The starting design is a 68-residue minibinder that lays two helices against a largely helical site on a ferritin-like protein from Lactobacillales. Every structure and effect described here comes from a computational prediction, and none has been measured.

Target sequence: MKYTATKETLNQLVADLSQMAMVIHQTHWYMRGTNFLKLHPLMDDLMDEINDQLDVISERLLALDGHPFSTLAEMAANTKIKDWPGNFDKTTPERLAHLVDGYRYLAALYQHGIEVSDTEKDYSTQDIFIGFKTAIEKKIWMLQAELDQAPEIDA

Starting binder: GDSDDPNSFDGQFKRMYAPMFEALLAKRRARLAELLARRAAGEDDEEIQDDIANAEESIRILLRIMNR

Predicted complex (target, then binder):
């Protein structure tokens, strides 16, 4: 089987990008407080970007004769991104920090994908992972700046 | 949008990563050239055809990322 580890990473991303979109939806629905008028519409942009990545990732997996996860049950069973039922008890900084945690996990998963696709010589998939990792790092930088913290993307 | 303004957040981000994407594009073009030369020299198995297709797709992807 060609590209086995790359295809496994693509499908892990299918589950994790799906869950990240829901984490962003929850943030959008439950967020209250200072900067709501600016941050609330930002969540729509973040959701759109995650869904765009999901589309590209799932289509690449299909192009390699893979089988993307495609039901909510499969997403829930396979995602590594934790979340909890929504509530109004979290502050906006706490909610943004939770988003950053999800983005840091995704960046690490994309980095793993870069490494396995390099070994398997799937350079077209590697280039997708590189591009999306930089996009994720941009979100980390933006949200950390909102939290008055350094991006710390060089780990 | 703001991606063309060098002082915006998007402009600063583009400036940080543009050299990396240019270097990667050059590397992928060099790989394709090497593969095509091998095919022209007589290499004609399924592996080289797959590698050529993969290299061509990589270049298309990078150009899209770079808005070219």

On the binder's first helix, F9, F13, M16, Y17, F21 and L24 cover the target's surface from I130 to M142. Binder D10 pairs with target K138, while R28 and R31 reach target Y123 and its surroundings. The second helix runs past target S124, D127 and I128, with binder N54 hydrogen bonding around S124 and D50 pairing with target K2. Each variant is made from the baseline, meaning the best design so far, and is compared with it.

N54Y/S58K comes out far behind in the prediction, and no reliable binding arrangement emerges. In the baseline, these second-helix residues both sit against target S124, and N54 also hydrogen bonds to target D122 and the backbone of Y123 and S124. Two much larger side chains probably crowd this spot, though the damage cannot be assigned to either one.

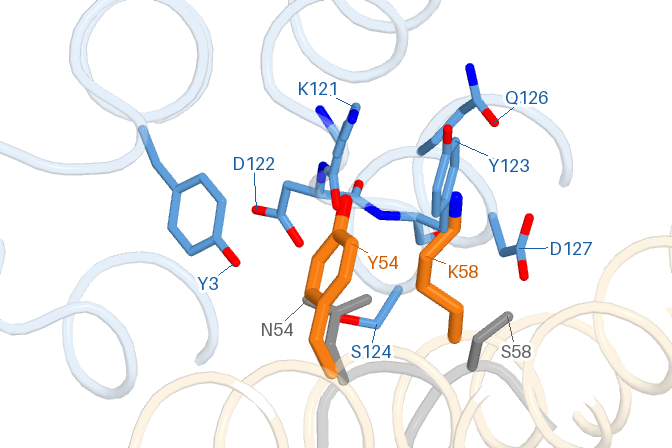
N54Y/S58K laid onto the baseline pose near target D122, Y123 and S124, with old side chains in gray, new ones in orange and target residues in blue. Only one of the repeated predictions is pictured each time, with dashes for its possible hydrogen bonds; the text follows the consensus of the predictions, so the two can differ.

With S58A alone, computed binding goes up. The serine rested against target S124, and the alanine touches Y123 as well, although binder F21 loses its contact with target I130. The hydroxyl had no evident hydrogen bond to the target, so a small, helix-favoring methyl group plausibly suits the space better. A58 joins the baseline.

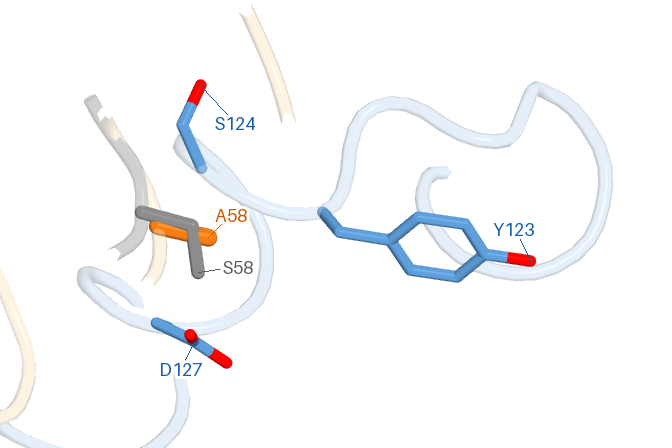
S58A with target Y123, S124 and D127.

D51N leaves the prediction about level. Both side chains only graze target K2 from the second helix, so the charge here seems to contribute little. The baseline keeps D51.

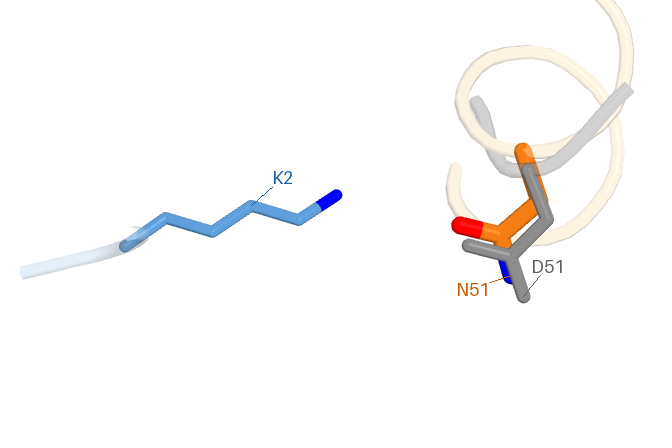
D51N beside target K2.

The pair L24K/E57D is expected to hurt badly, and the model cannot place the binder with any certainty. L24 on the first helix had covered target I130, and E57 on the second had leaned on target S124. Lysine brings charge to a hydrophobic contact, while aspartate is shorter than glutamate and less comfortable in a helix. Either could be responsible.

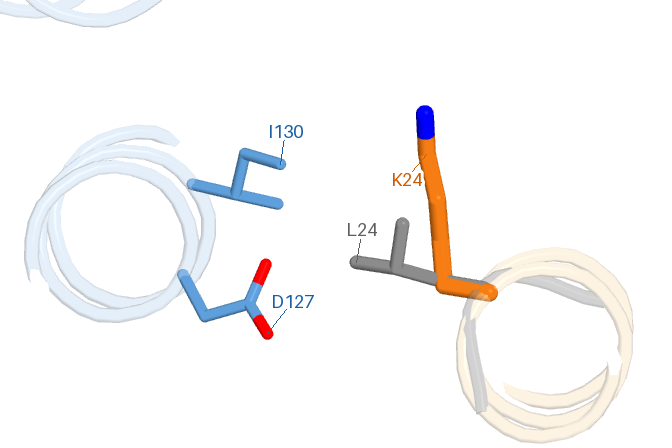
L24K laid onto the baseline pose, with target D127 and I130.

For F9Y/Y17E, computed binding goes down sharply, leaving no dependable model of the complex. Binder F9 had nestled against target K138, W141 and M142, while Y17 lay on target T134 and hydrogen bonded to E137. A glutamate could well repel E137, but the hydroxyl added at position 9 might also be unwelcome.

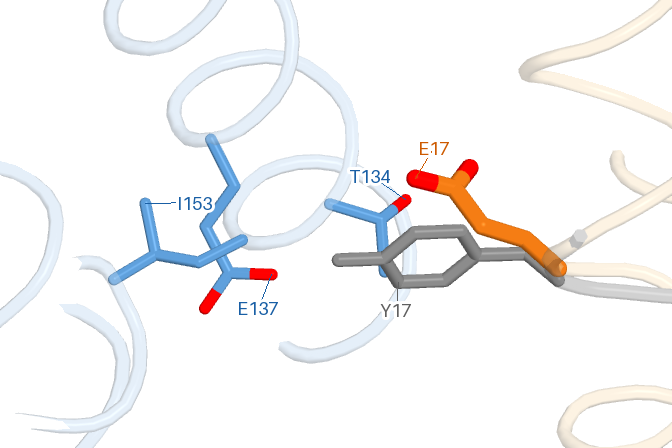
Y17E laid onto the baseline pose, with target T134, E137 and I153.

E57L comes out ahead in the prediction. Leucine sits against target S124 just as glutamate did, and binder N54 gives up a packing contact with target D122, so the contacts offer no clear explanation. A nonpolar, helix-friendly side chain may simply cost less to bury here than a carboxylate. L57 is carried forward alongside A58.

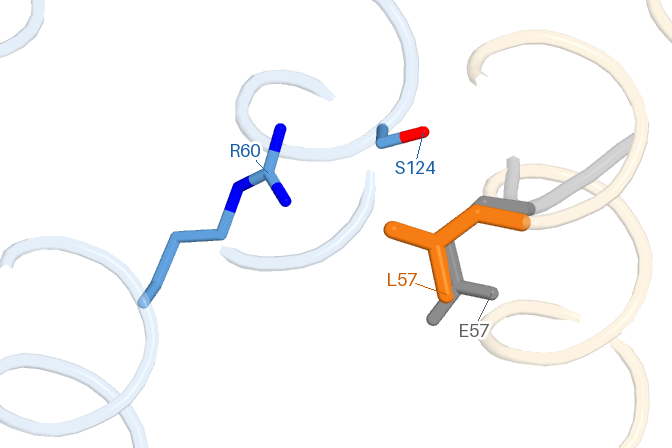
E57L with target R60 and S124.

Swapping in F21K is expected to hurt a great deal. The phenylalanine, midway along the first helix, had lain over target G131 and T134, where glycine's lack of a side chain leaves room for a ring. With lysine the binder adopts a different pose, in which K21 forms a salt bridge with target D101. That suggests the ring helps hold the original arrangement together.

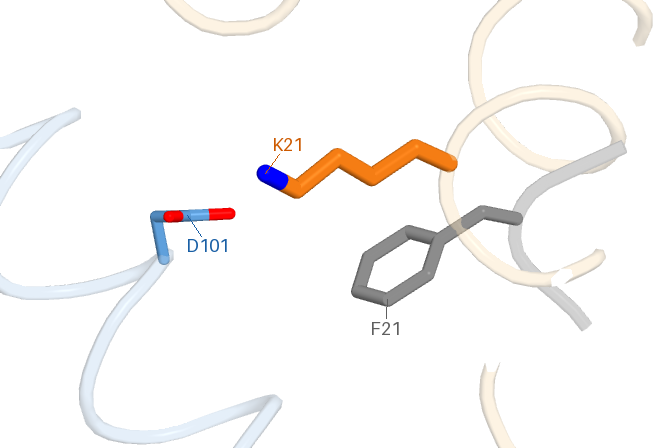
F21K beside target D101, with the old binder laid onto the new pose.

Y17K makes little difference to computed binding. The lysine still lies on target T134 and replaces the hydrogen bond to E137 with a salt bridge. Binder D10 also gains packing against target K138, and F13 against E137. A ring is apparently optional here if the replacement offers both a carbon chain and a partner for the acid. The baseline retains Y17.

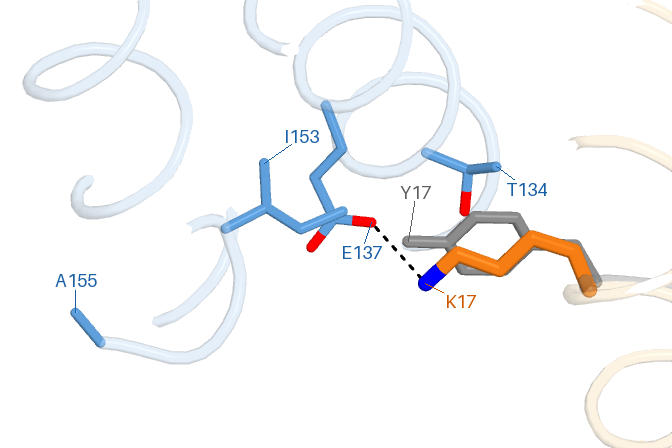
Y17K with target T134, E137 and I153.

With N54Q, the design falls far behind in the prediction and has no trustworthy pose. The asparagine had hydrogen bonded to target D122 and S124, including backbone atoms of Y123 and S124. Glutamine carries the same amide one carbon farther out, so this network probably depends on exact reach as well as polarity.

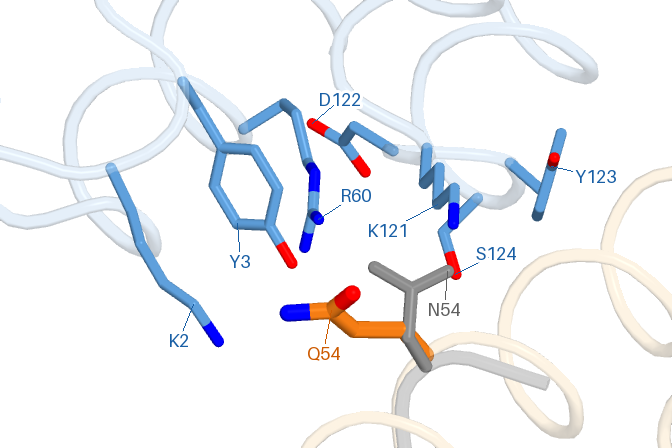
N54Q laid onto the baseline pose, with target D122, Y123 and S124.

Computed binding goes down steeply for F13Y/F21Q, and the binder's placement becomes uncertain. On the first helix, F13 had fitted among target T134, K138 and W141, with F21 over G131 and T134. Both swaps add polarity to a hydrophobic face. Losing the F21 ring would fit the F21K result, but the effect of F13Y alone remains unknown.

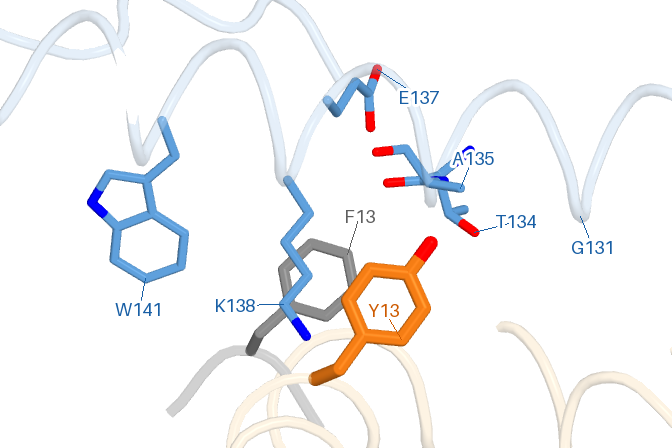
F13Y laid onto the baseline pose, with target T134, E137, K138 and W141.

R31Y/R68Q is expected to help. On the first helix, tyrosine takes over the arginine's contact with target Y123, while position 68, at the binder's tail, has no lasting contact before or after. Binder N54 gains a hydrogen bond to target Y3 and F13 gains contact with E137, while R28 loses some packing on D127 but keeps the salt bridge. Pairing two aromatic rings is a plausible benefit, although neither swap is tested alone. Both enter the baseline.

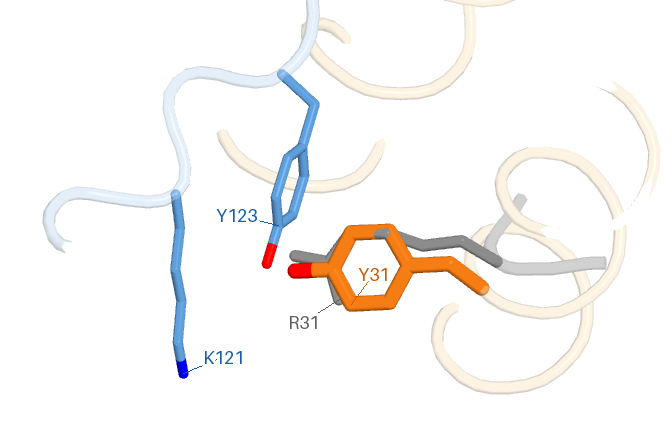
R31Y with target K121 and Y123.

M16Q/R28F comes out well behind in the prediction, without a convincing docked structure. Binder M16 had leaned on target W141, and R28 had combined packing on Y123, a hydrogen bond to Q126 and a salt bridge with D127. Phenylalanine can make neither polar interaction, and glutamine is a less hydrophobic partner for tryptophan, so both first-helix swaps are suspects.

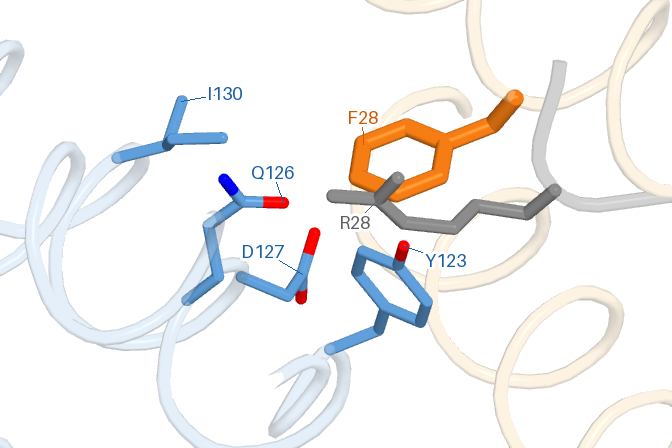
R28F with target Y123, Q126, D127 and I130.

N54P sends computed binding down a long way. Of the asparagine's network with target Y3, D122, Y123 and S124, only a backbone hydrogen bond to S124 survives. The binder also loses the D50 salt bridge to target K2, the A58 backbone bond to S124 and the F13 contact with E137. Proline has no side-chain amide and may distort the second helix too.

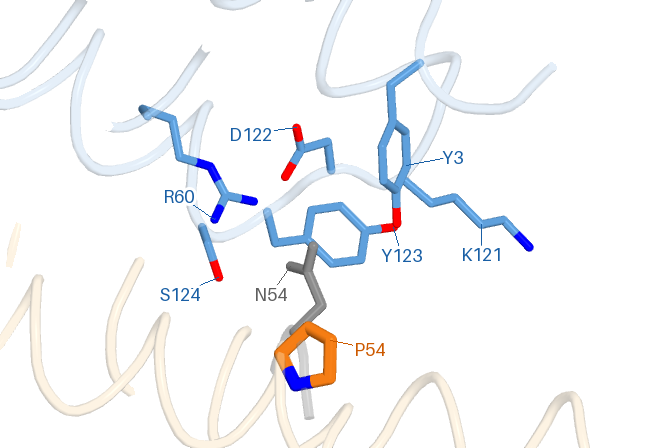
N54P with target Y3, D122, Y123 and S124.

The prediction is essentially unchanged by E47D. The glutamate on the second helix has no consistent target contact, and the aspartate merely brushes target K2. Shortening an acid at the edge of the site seems immaterial, and E47 stays.

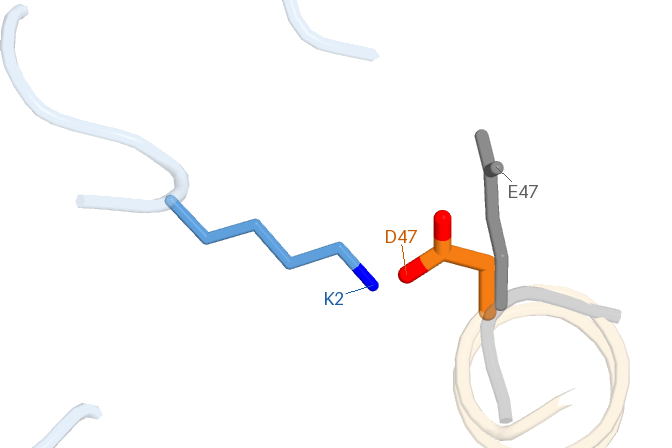
E47D near target K2.

R28Q is expected to hurt severely, and the model settles on no clear pose. Here the arginine's contacts with target Y123, Q126 and D127 are challenged by a single swap. Glutamine can still hydrogen bond, but it is shorter and uncharged, which points to reach and the salt bridge with D127 as the likely requirements.

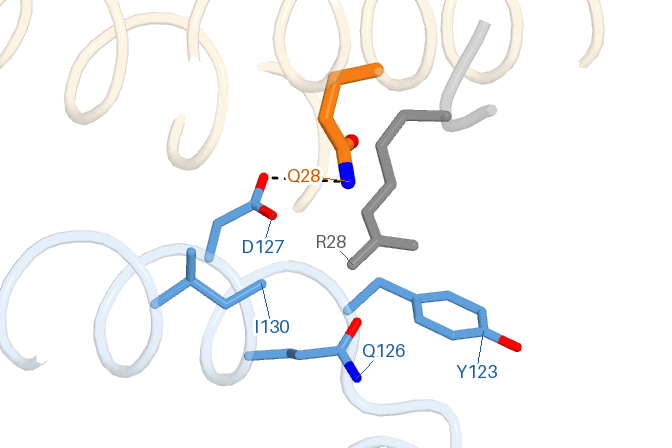
R28Q laid onto the baseline pose, with target Y123, Q126, D127 and I130.

With R15A, computed binding holds roughly steady. Neither residue at this first-helix position keeps in contact with the target, which probably explains why this arginine is dispensable. The swap is not carried forward.

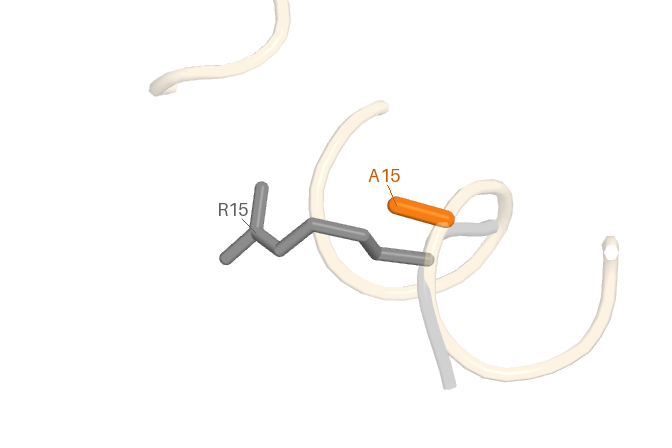
R15A, with no target residue close enough to be drawn.

The best design overall is R31Y/E57L/S58A/R68Q. It comes out far ahead of the start in the prediction, and its interface is modelled with confidence.

Final binder: GDSDDPNSFDGQFKRMYAPMFEALLAKRRAYLAELLARRAAGEDDEEIQDDIANAELAIRILLRIMNQ

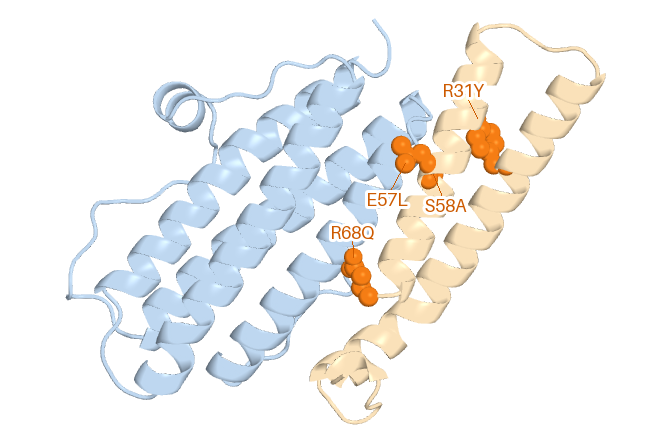
The whole final complex, with the target in pale blue, the binder in pale orange and the side chains that differ from the start as orange spheres.

For this target, the predictions favor a hydrophobic face on the binder's first helix backed by two precise polar anchors. The anchors are R28, long and positive for target D127 and Q126, and N54, a short amide for the target's D122 to S124 stretch. F21 supplies a ring over target I130 and T134. F9, F13, M16 and L24 complete that face out to target W141 and M142, though they are only altered in pairs, so their individual importance is less certain. Position 17 accepts tyrosine or lysine next to target E137.

Around target Y123 and S124, the predictions prefer a small alanine at binder position 58, a nonpolar leucine at 57 and, more tentatively, a tyrosine at 31. Binder I61 and L62 and the salt bridges from D10 and D50 persist but go untested, while positions 15, 47 and 51 tolerate the swaps tried. The changes the predictions warn against are lengthening or removing the N54 amide, neutralizing R28, and putting charged or polar groups into the hydrophobic face, most clearly at F21.